Side-chain swaps in an antibody against TfoX

The target is the bacterial competence protein TfoX, possibly a single domain of it: MKNLGPKSREWLASVGVHSWDDVARLGVVETYKMVKEAYPEKVTLNMLYGLQAGLLEIPWNELPQDIKDELKRQVEEM

The starting antibody Fv, with heavy (H:) and light (L:) chains each numbered sequentially and unprefixed residues belonging to the target, is: VH: QVQLVQSGAEVKKPGSSVKVSCKASGGNFNTLLIIWVRQAPGQGLEWMGRIIPIFGTTNYAQKFQGRVTITADKSTTTAYMELSSLRSEDTAVYYCARTDLRTLLFIAEDWGQGTLVTVSS VL: DIQMTQSPSTLSASVGDRVTITCRASQSIGNNLAWYQQKPGKAPKLLIYKASTLESGVPSRFSGSGSGTEFTLTISSLQPDDFATYYCQQYLRKPSTFGQGTKLEIK

Folding the sequences together gives this model.
Amino acid sequence: MKNLGPKSREWLASVGVHSWDDVARLGVVETYKMVKEAYPEKVTLNMLYGLQAGLLEIPWNELPQDIKDELKRQVEEM
Amino acid sequence: QVQLVQSGAEVKKPGSSVKVSCKASGGNFNTLLIIWVRQAPGQGLEWMGRIIPIFGTTNYAQKFQGRVTITADKSTTTAYMELSSLRSEDTAVYYCARTDLRTLLFIAEDWGQGTLVTVSS
Amino acid sequence: DIQMTQSPSTLSASVGDRVTITCRASQSIGNNLAWYQQKPGKAPKLLIYKASTLESGVPSRFSGSGSGTEFTLTISSLQPDDFATYYCQQYLRKPSTFGQGTKLEIK
Repeated sequence: MKNLGPKSREWLASVGVHSWDDVARLGVVETYKMVKEAYPEKVTLNMLYGLQAGLLEIPWNELPQDIKDELKRQVEEM
Repeated sequence: QVQLVQSGAEVKKPGSSVKVSCKASGGNFNTLLIIWVRQAPGQGLEWMGRIIPIFGTTNYAQKFQGRVTITADKSTTTAYMELSSLRSEDTAVYYCARTDLRTLLFIAEDWGQGTLVTVSS
Repeated sequence: DIQMTQSPSTLSASVGDRVTITCRASQSIGNNLAWYQQKPGKAPKLLIYKASTLESGVPSRFSGSGSGTEFTLTISSLQPDDFATYYCQQYLRKPSTFGQGTKLEIK
């Protein structure tokens, strides 16, 4: 899984997410919530942004702010 | 609403290339995604590829890899699809479509009017 | 590639009928499915995304259901404006793929 460090991959694997296909199938927000629930002290919004950037195939630090804001809104809505 | 206006119909000979333009207006360029879909006469829809204009990043269907080039011009908010080595089976209506990436979906919310490209000898 | 198969290919119906069009994916796509309506000589129009969410401005007689590999588009009471060709699209994996279409004709 490109754009993710080894710790992020480990945390995702622990909740059954092993590929970008798994992320796309579950959705970014749902995947983030599953990992955040499992590791609440470790997982930050950077994981949320990294998941979306990975699906878009762009560097995670280049994710547009408008997309970040919408992701955050959807996390707070659920 | 976003409006997509495409260039006019073209008639091409086999072996040549065609470049179709798609001007987007009324949207947020920073979150724009453009896809290209074609439809041969009497046939269904065929996804060709996509671009994220702010980054210039593209993905193409394997069937078109090597023949299709999708680009975007930020200053004119226009996307382009160029198909080379044209054959008679490339005769189709070519559509551009878009979505806002903030939907977090890879769908086609708004469509251009289509551009008929006829390839004949 | 994920193959999308629609049925039926052609459906004849009368105004006021309830109609159902089905779409099958060759592998699970979750809810990553959209439905489009296309009239002759016109571009497709988005009706439904996420399998069941209506696009803004789409009449409530349209509904979608399903997840995984099996999906349906339902028109609860067919109107004259609904005679068109309908396409499903999976958007889970690239290349995105469409069903072959279902032509809804007046009986």

All structures and binding effects described here are computed, not measured.

The first mutant is H:N28→E/L:L92→I. In CDR-H1, H:N28 hydrogen-bonds to D66, while L:L92 in CDR-L3 rests against A24 and R25. Predicted binding is weaker, so the starting design remains the current lead. The mutant has no reliable pose to inspect, but glutamate might repel D66, and isoleucine's branching might fit the helix surface less well.

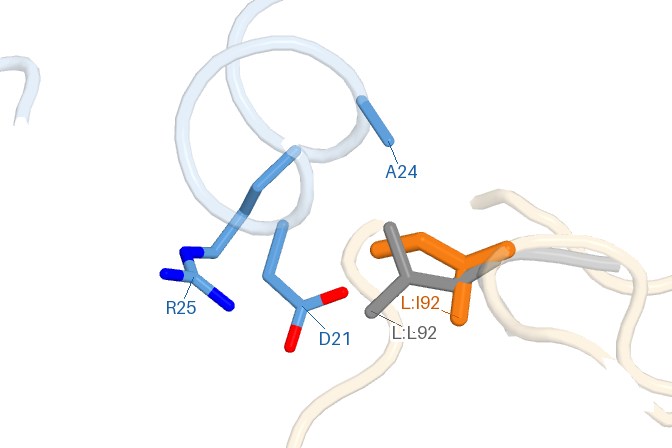
L:L92→I beside D21, A24 and R25, with the old side chain gray, the new one orange and target residues blue. Each close-up shows one of several predicted models, with close polar atoms joined by dashes; the text goes by what most predictions agree on, which may be fewer bonds.

H:N30→F/L:S28→Q changes a CDR-H1 residue that grazes P64 and a CDR-L1 residue that grazes R25. The calculation disfavors the pair. Both side chains grow, but with the binding pose uncertain, no contacts explain the loss.

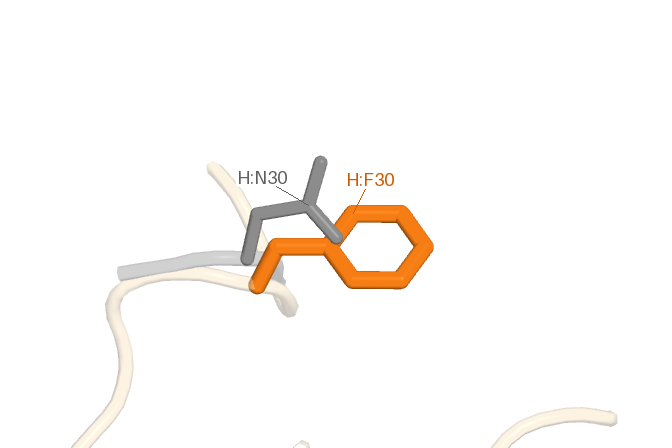
H:N30→F, with no target residue near enough to be drawn.

In CDR-H3, H:L101→F/H:F106→V alters the leucine lying against I67 and the phenylalanine lying against L56. Predicted binding weakens, again without a dependable pose. Hydrophobic residues are not interchangeable: the ring may crowd I67, or valine may fall short of L56.

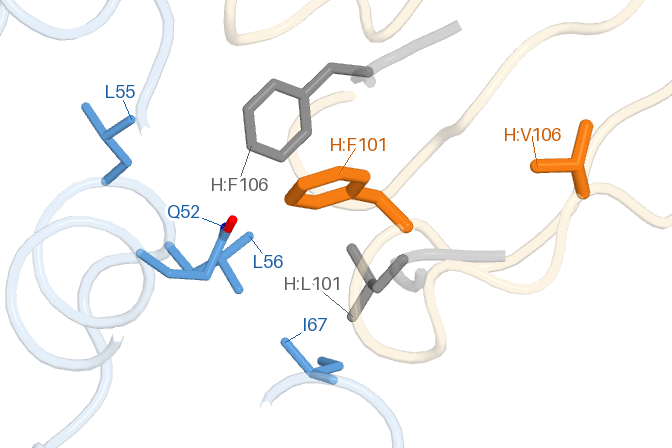
H:L101→F/H:F106→V with Q52, L55, L56 and I67.

H:I54→R replaces a CDR-H2 isoleucine that has no consistent contact with the target. This swap is favored by the calculation and becomes the current lead. Arginine lies along P64 and forms a salt bridge with D66. Its reach probably supplies contacts that outweigh those lost: H:N28 with D66, H:I52 with L56, and H:F55 with E62.

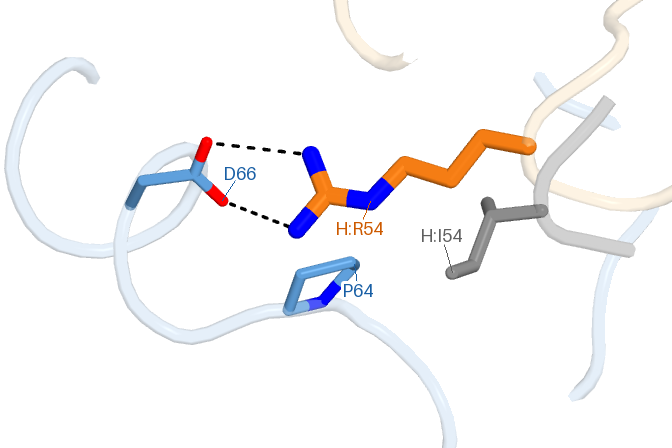
H:I54→R with P64 and D66.

Next comes L:I29→M/L:G30→S, at neighboring CDR-L1 positions that only brush R25. Predicted binding is weaker than the current lead's. Methionine makes no lasting contact, while serine meets R25 and hydrogen-bonds to its backbone. The price seems to be paid nearby: the L:S28 backbone loses its hydrogen bond to R25, L:N32 loses its bond to the A24 backbone, and L:R93 sits close to the like-charged R25.

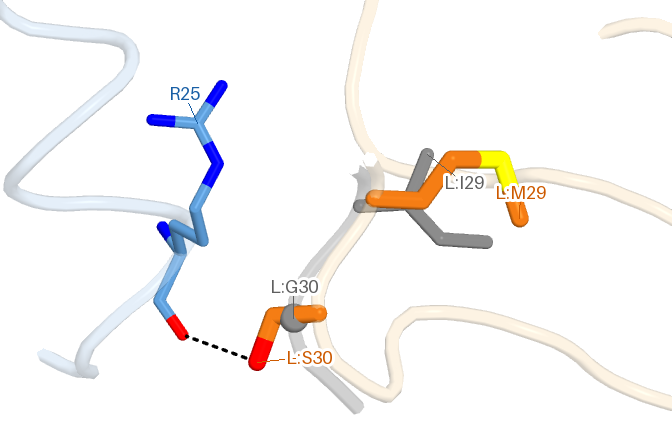
L:I29→M/L:G30→S with R25.

H:R102→G/H:L104→K returns to CDR-H3, where the arginine lightly touches D66, I67 and E70 and the leucine sits against Q52. The calculation disfavors this mutant. Glycine only skims Q52, lysine finds no stable partner, H:L101 shifts from I67 to L56, and the L:S28 bond to R25 disappears. Added flexibility and a charge in place of leucine could each unsettle the loop.

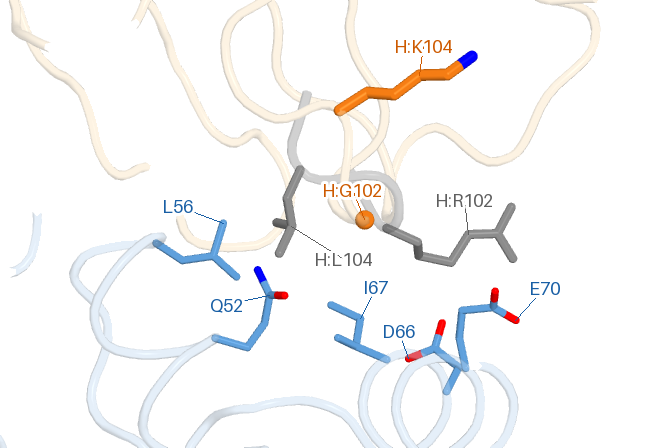
H:R102→G/H:L104→K with Q52, L56, D66, I67 and E70.

H:R54→M/L:L92→Y replaces the arginine that engages P64 and D66 and the leucine that covers A24 and R25. Predicted binding is much weaker, and the pose cannot be trusted. Methionine cannot form a salt bridge, and tyrosine may be too bulky for its site, but this pair alone cannot separate the effects.

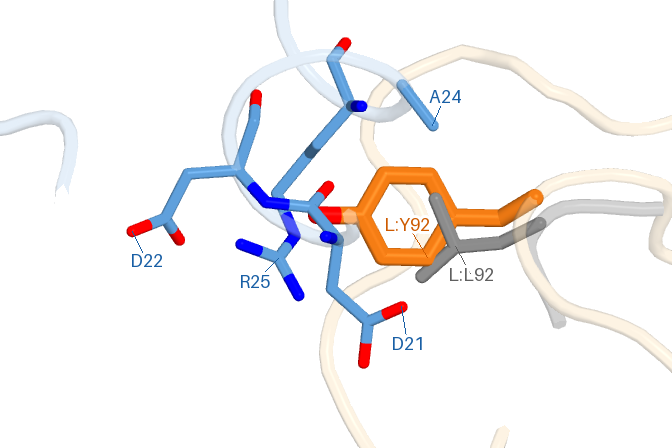
L:L92→Y, overlaid on the earlier design's pose, with D21, D22, A24 and R25.

L:G30→S is now tested alone, at the glycine on the edge of R25. It is disfavored by the calculation. Serine adds little contact, and both L:S28 and L:N32 again lose their hydrogen bonds to the target. Glycine tolerates backbone angles that other residues resist, which may let this loop place its neighbors well.

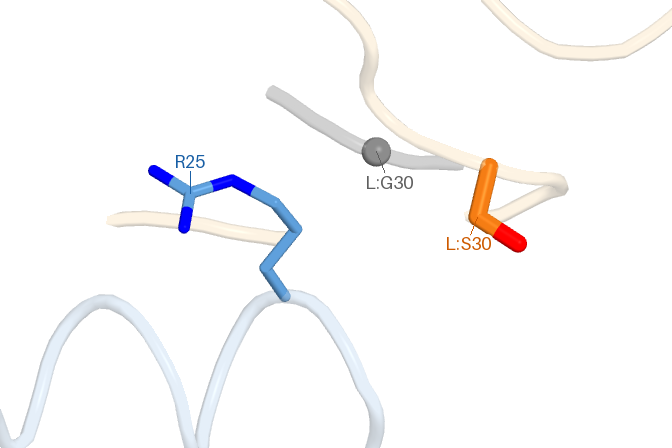
L:G30→S with R25.

H:T57→K/L:T53→S changes threonines in CDR-H2 and CDR-L2, neither in steady contact with the target. Predicted binding is stronger, and both swaps enter the current lead. Lysine lies against E57 and forms a salt bridge with it, while serine remains out of contact. Reaching the exposed carboxylate is the likelier cause, though the swaps are not tested separately.

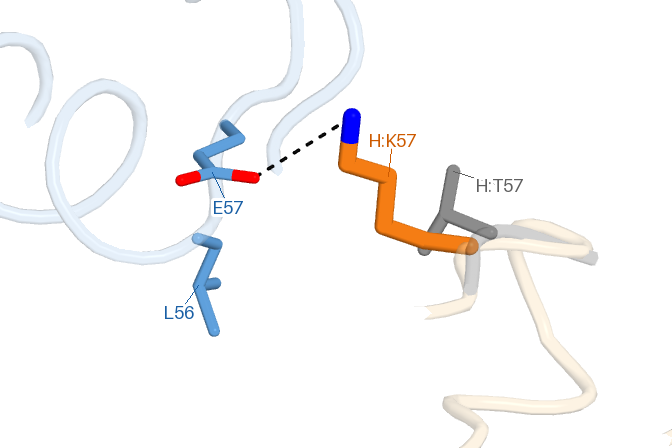
H:T57→K with L56 and E57.

H:R54→M/L:S53→T replaces the arginine at P64 and D66 and restores the non-contacting CDR-L2 threonine. Predicted binding is essentially unchanged, and the current lead stays. Threonine still makes no contact. Methionine keeps the packing on P64 without the salt bridge, and H:L104 leaves Q52. The contacts of H:N28 with D66, H:I52 with L56 and H:F55 with E62 return, perhaps compensating. Charge thus seems dispensable at H:54, which casts suspicion on L:L92→Y in the earlier pairing.

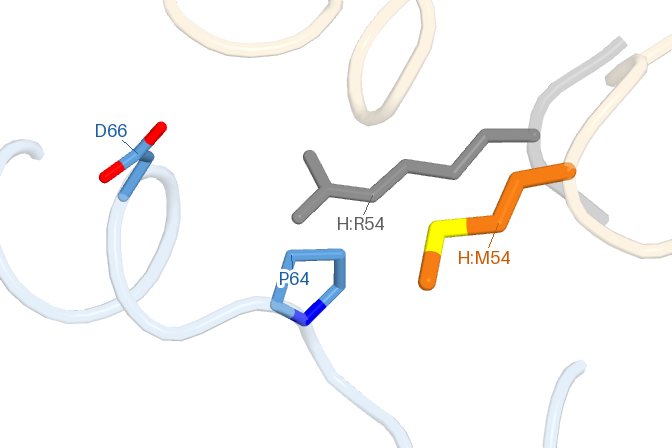
H:R54→M with P64 and D66.

In H:T31→I/H:N59→L, the CDR-H1 threonine just reaches D66, and the CDR-H2 asparagine hydrogen-bonds to E57. The calculation strongly disfavors the result. Isoleucine remains marginal, leucine loses hold of E57, and L:N32 releases the A24 backbone. Leucine resembles asparagine in size but has no side-chain hydrogen-bond donor, so it probably serves a carboxylate poorly.

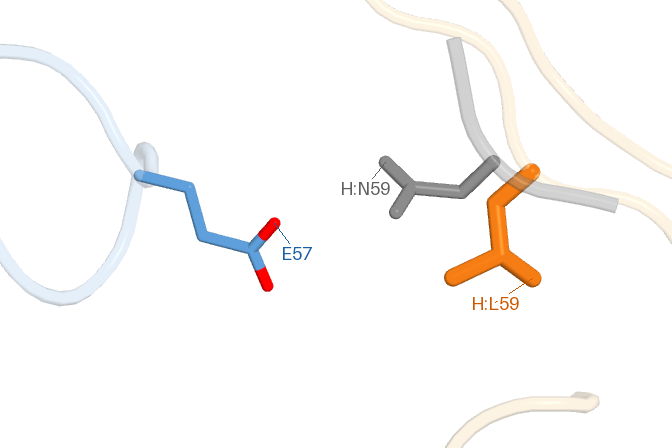
H:N59→L with E57.

H:R54→G/H:K57→T replaces the CDR-H2 residues that lie against P64 and E57 and form salt bridges with D66 and E57, respectively. Predicted binding falls sharply. Glycine has no steady contact and threonine scarcely reaches E57, although H:F55 regains E62. Unlike methionine, glycine cannot cover P64, so the loop likely loses packing as well as charge pairing.

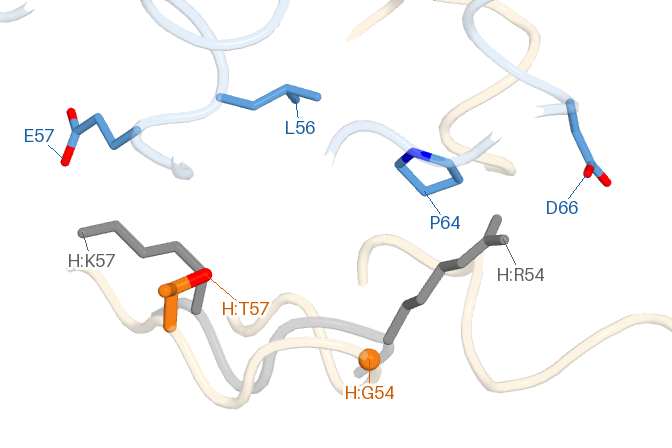
H:R54→G/H:K57→T with L56, E57, P64 and D66.

L:G30→S recurs, now in the current lead carrying H:K57, where the glycine still just brushes R25. Predicted binding is weaker. Serine does pack against R25, but the hydrogen bonds from L:N32 to A24 and from H:N59 to E57 vanish. Every serine mutant here loses the L:N32 bond, suggesting that the glycine helps position it.

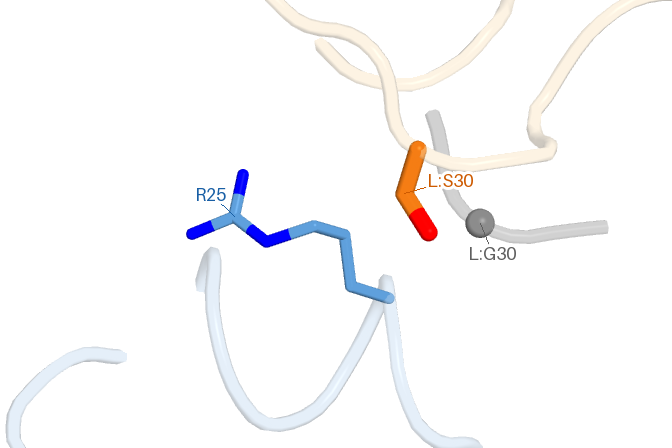
L:G30→S with R25.

H:R50→W changes a CDR-H2 arginine in faint contact with L55. The calculation disfavors it. Tryptophan establishes no contact of its own, and H:N59 loses its bond to E57. The arginine may support the surrounding site in a way a large ring cannot.

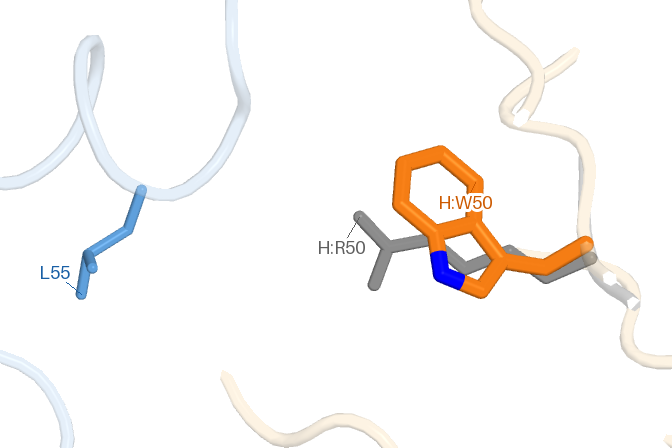
H:R50→W with L55.

H:K57→R/L:G30→D swaps the lysine paired with E57 and the glycine beside R25. Predicted binding is far weaker, with no credible pose. Both new charges look complementary to the target, so charge matching alone is a poor guide. Given the serine results, losing the glycine is a plausible cause, though arginine may contribute.

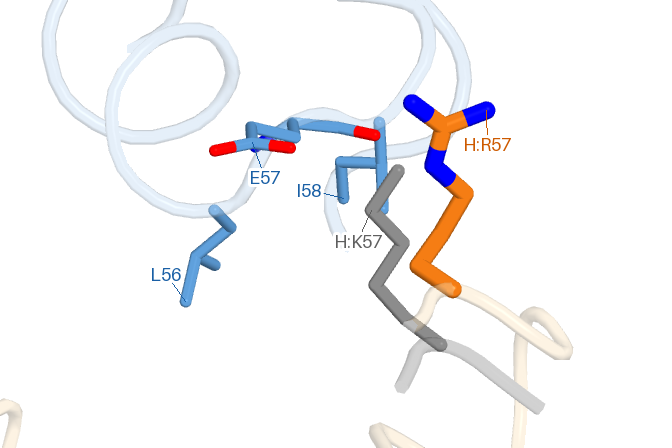
H:K57→R with L56, E57 and I58.

H:R102→L/L:P95→E replaces a CDR-H3 arginine now resting against D66 and a CDR-L3 proline without regular target contact. The calculation strongly favors this mutant, which becomes the current lead. Leucine packs against both D66 and I67. Glutamate makes no steady contact, but its neighbors gain packing, L:R93 with W20 and A24 and L:K94 with E57. Leucine may suit I67 better than an arginine that formed no salt bridge, and removing proline may let CDR-L3 settle closer. Either or both could account for the gain.

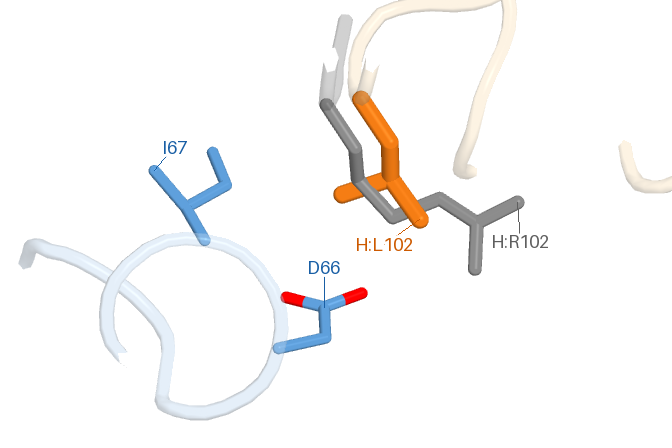
H:R102→L with D66 and I67.

H:K57→N/L:N31→D follows. The lysine now lies against E57 and I58 and hydrogen-bonds to the E57 backbone, while the CDR-L1 asparagine grazes R25. The calculation is indifferent, so the current lead is kept. Aspartate remains peripheral, the new asparagine bonds to the L56 backbone, and H:F106 gains packing on L56. A neutral hydrogen-bonding residue apparently can serve at H:57.

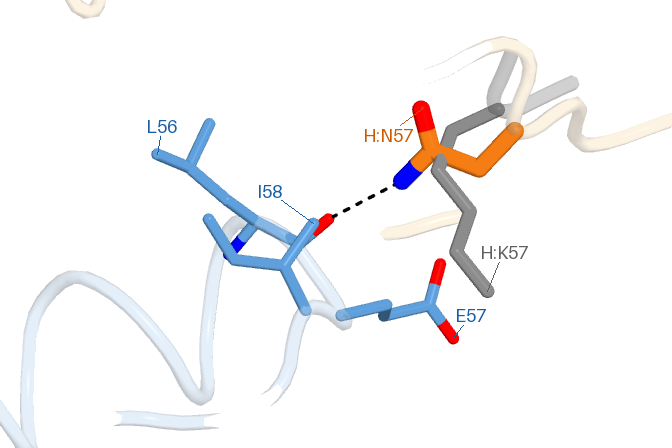
H:K57→N with L56, E57 and I58.

H:L101→W/L:K94→R changes the CDR-H3 leucine against I67 and the CDR-L3 lysine that packs and pairs with E57. Predicted binding is much weaker. Yet tryptophan touches both L56 and I67, arginine keeps the lysine's interactions, and H:K57 trades its backbone bond for a salt bridge with E57. These contacts do not explain the drop, though both mutants with a ring at H:101 fare poorly, hinting at limited room.

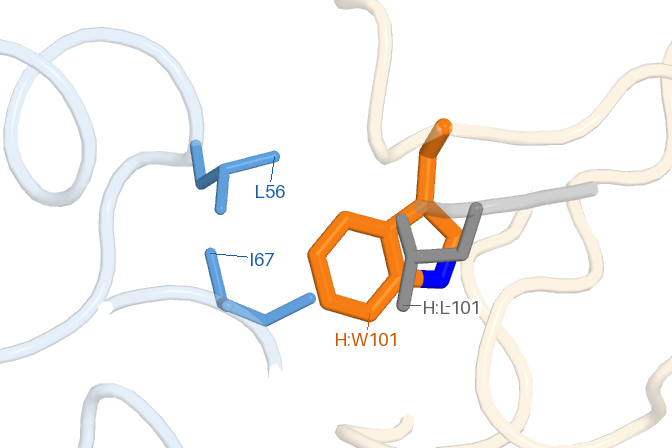
H:L101→W with L56 and I67.

The best design overall carries H:I54→R/H:T57→K/H:R102→L/L:T53→S/L:P95→E. Its predicted binding is much stronger than that of the starting design, and its interface is modelled with confidence.

Its sequence is: VH: QVQLVQSGAEVKKPGSSVKVSCKASGGNFNTLLIIWVRQAPGQGLEWMGRIIPRFGKTNYAQKFQGRVTITADKSTTTAYMELSSLRSEDTAVYYCARTDLLTLLFIAEDWGQGTLVTVSS VL: DIQMTQSPSTLSASVGDRVTITCRASQSIGNNLAWYQQKPGKAPKLLIYKASSLESGVPSRFSGSGSGTEFTLTISSLQPDDFATYYCQQYLRKESTFGQGTKLEIK

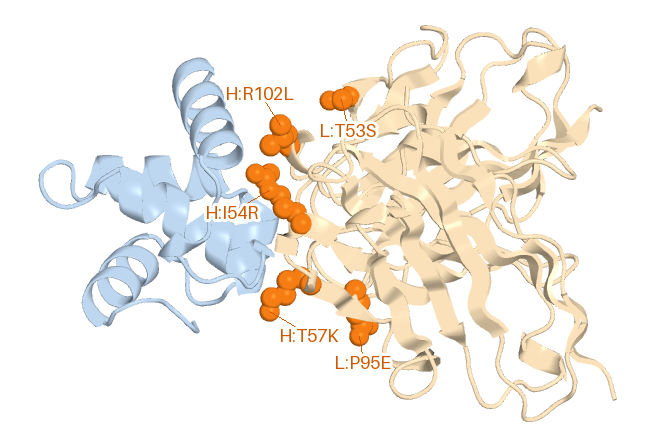
The whole final complex, with the target pale blue, the antibody pale orange and side chains that differ from the start as orange spheres.

On this target, the predictions favor moderately sized hydrophobic side chains around I67 and its neighbors. Leucines at H:101 and H:102 meet I67, H:L104 meets Q52 and L71, and H:F55 spans I58, P64 and I67. H:54 is best served by a long side chain that reaches P64, with arginine adding a salt bridge to D66 and methionine apparently tolerated.

Around E57, the predictions favor polar partners: H:N59 donating a hydrogen bond, L:K94 forming a salt bridge, and lysine or asparagine at H:57 bonding to the target backbone. At the helix running from W20 to R25, they favor L:L92 against A24 and R25, L:R93 paired with D21, and glycine at L:30, which seems to preserve the hydrogen bonds of L:S28 and L:N32. L:Q27 also bonds to R25, and L:E95 may help indirectly.

The clearest swaps to avoid are serine at L:30 and tryptophan at H:50, each disfavored by the calculation on its own. Evidence from paired swaps also argues against rings at H:101 or L:92, leucine at H:59, lysine at H:104, and glycine at H:54 or H:102.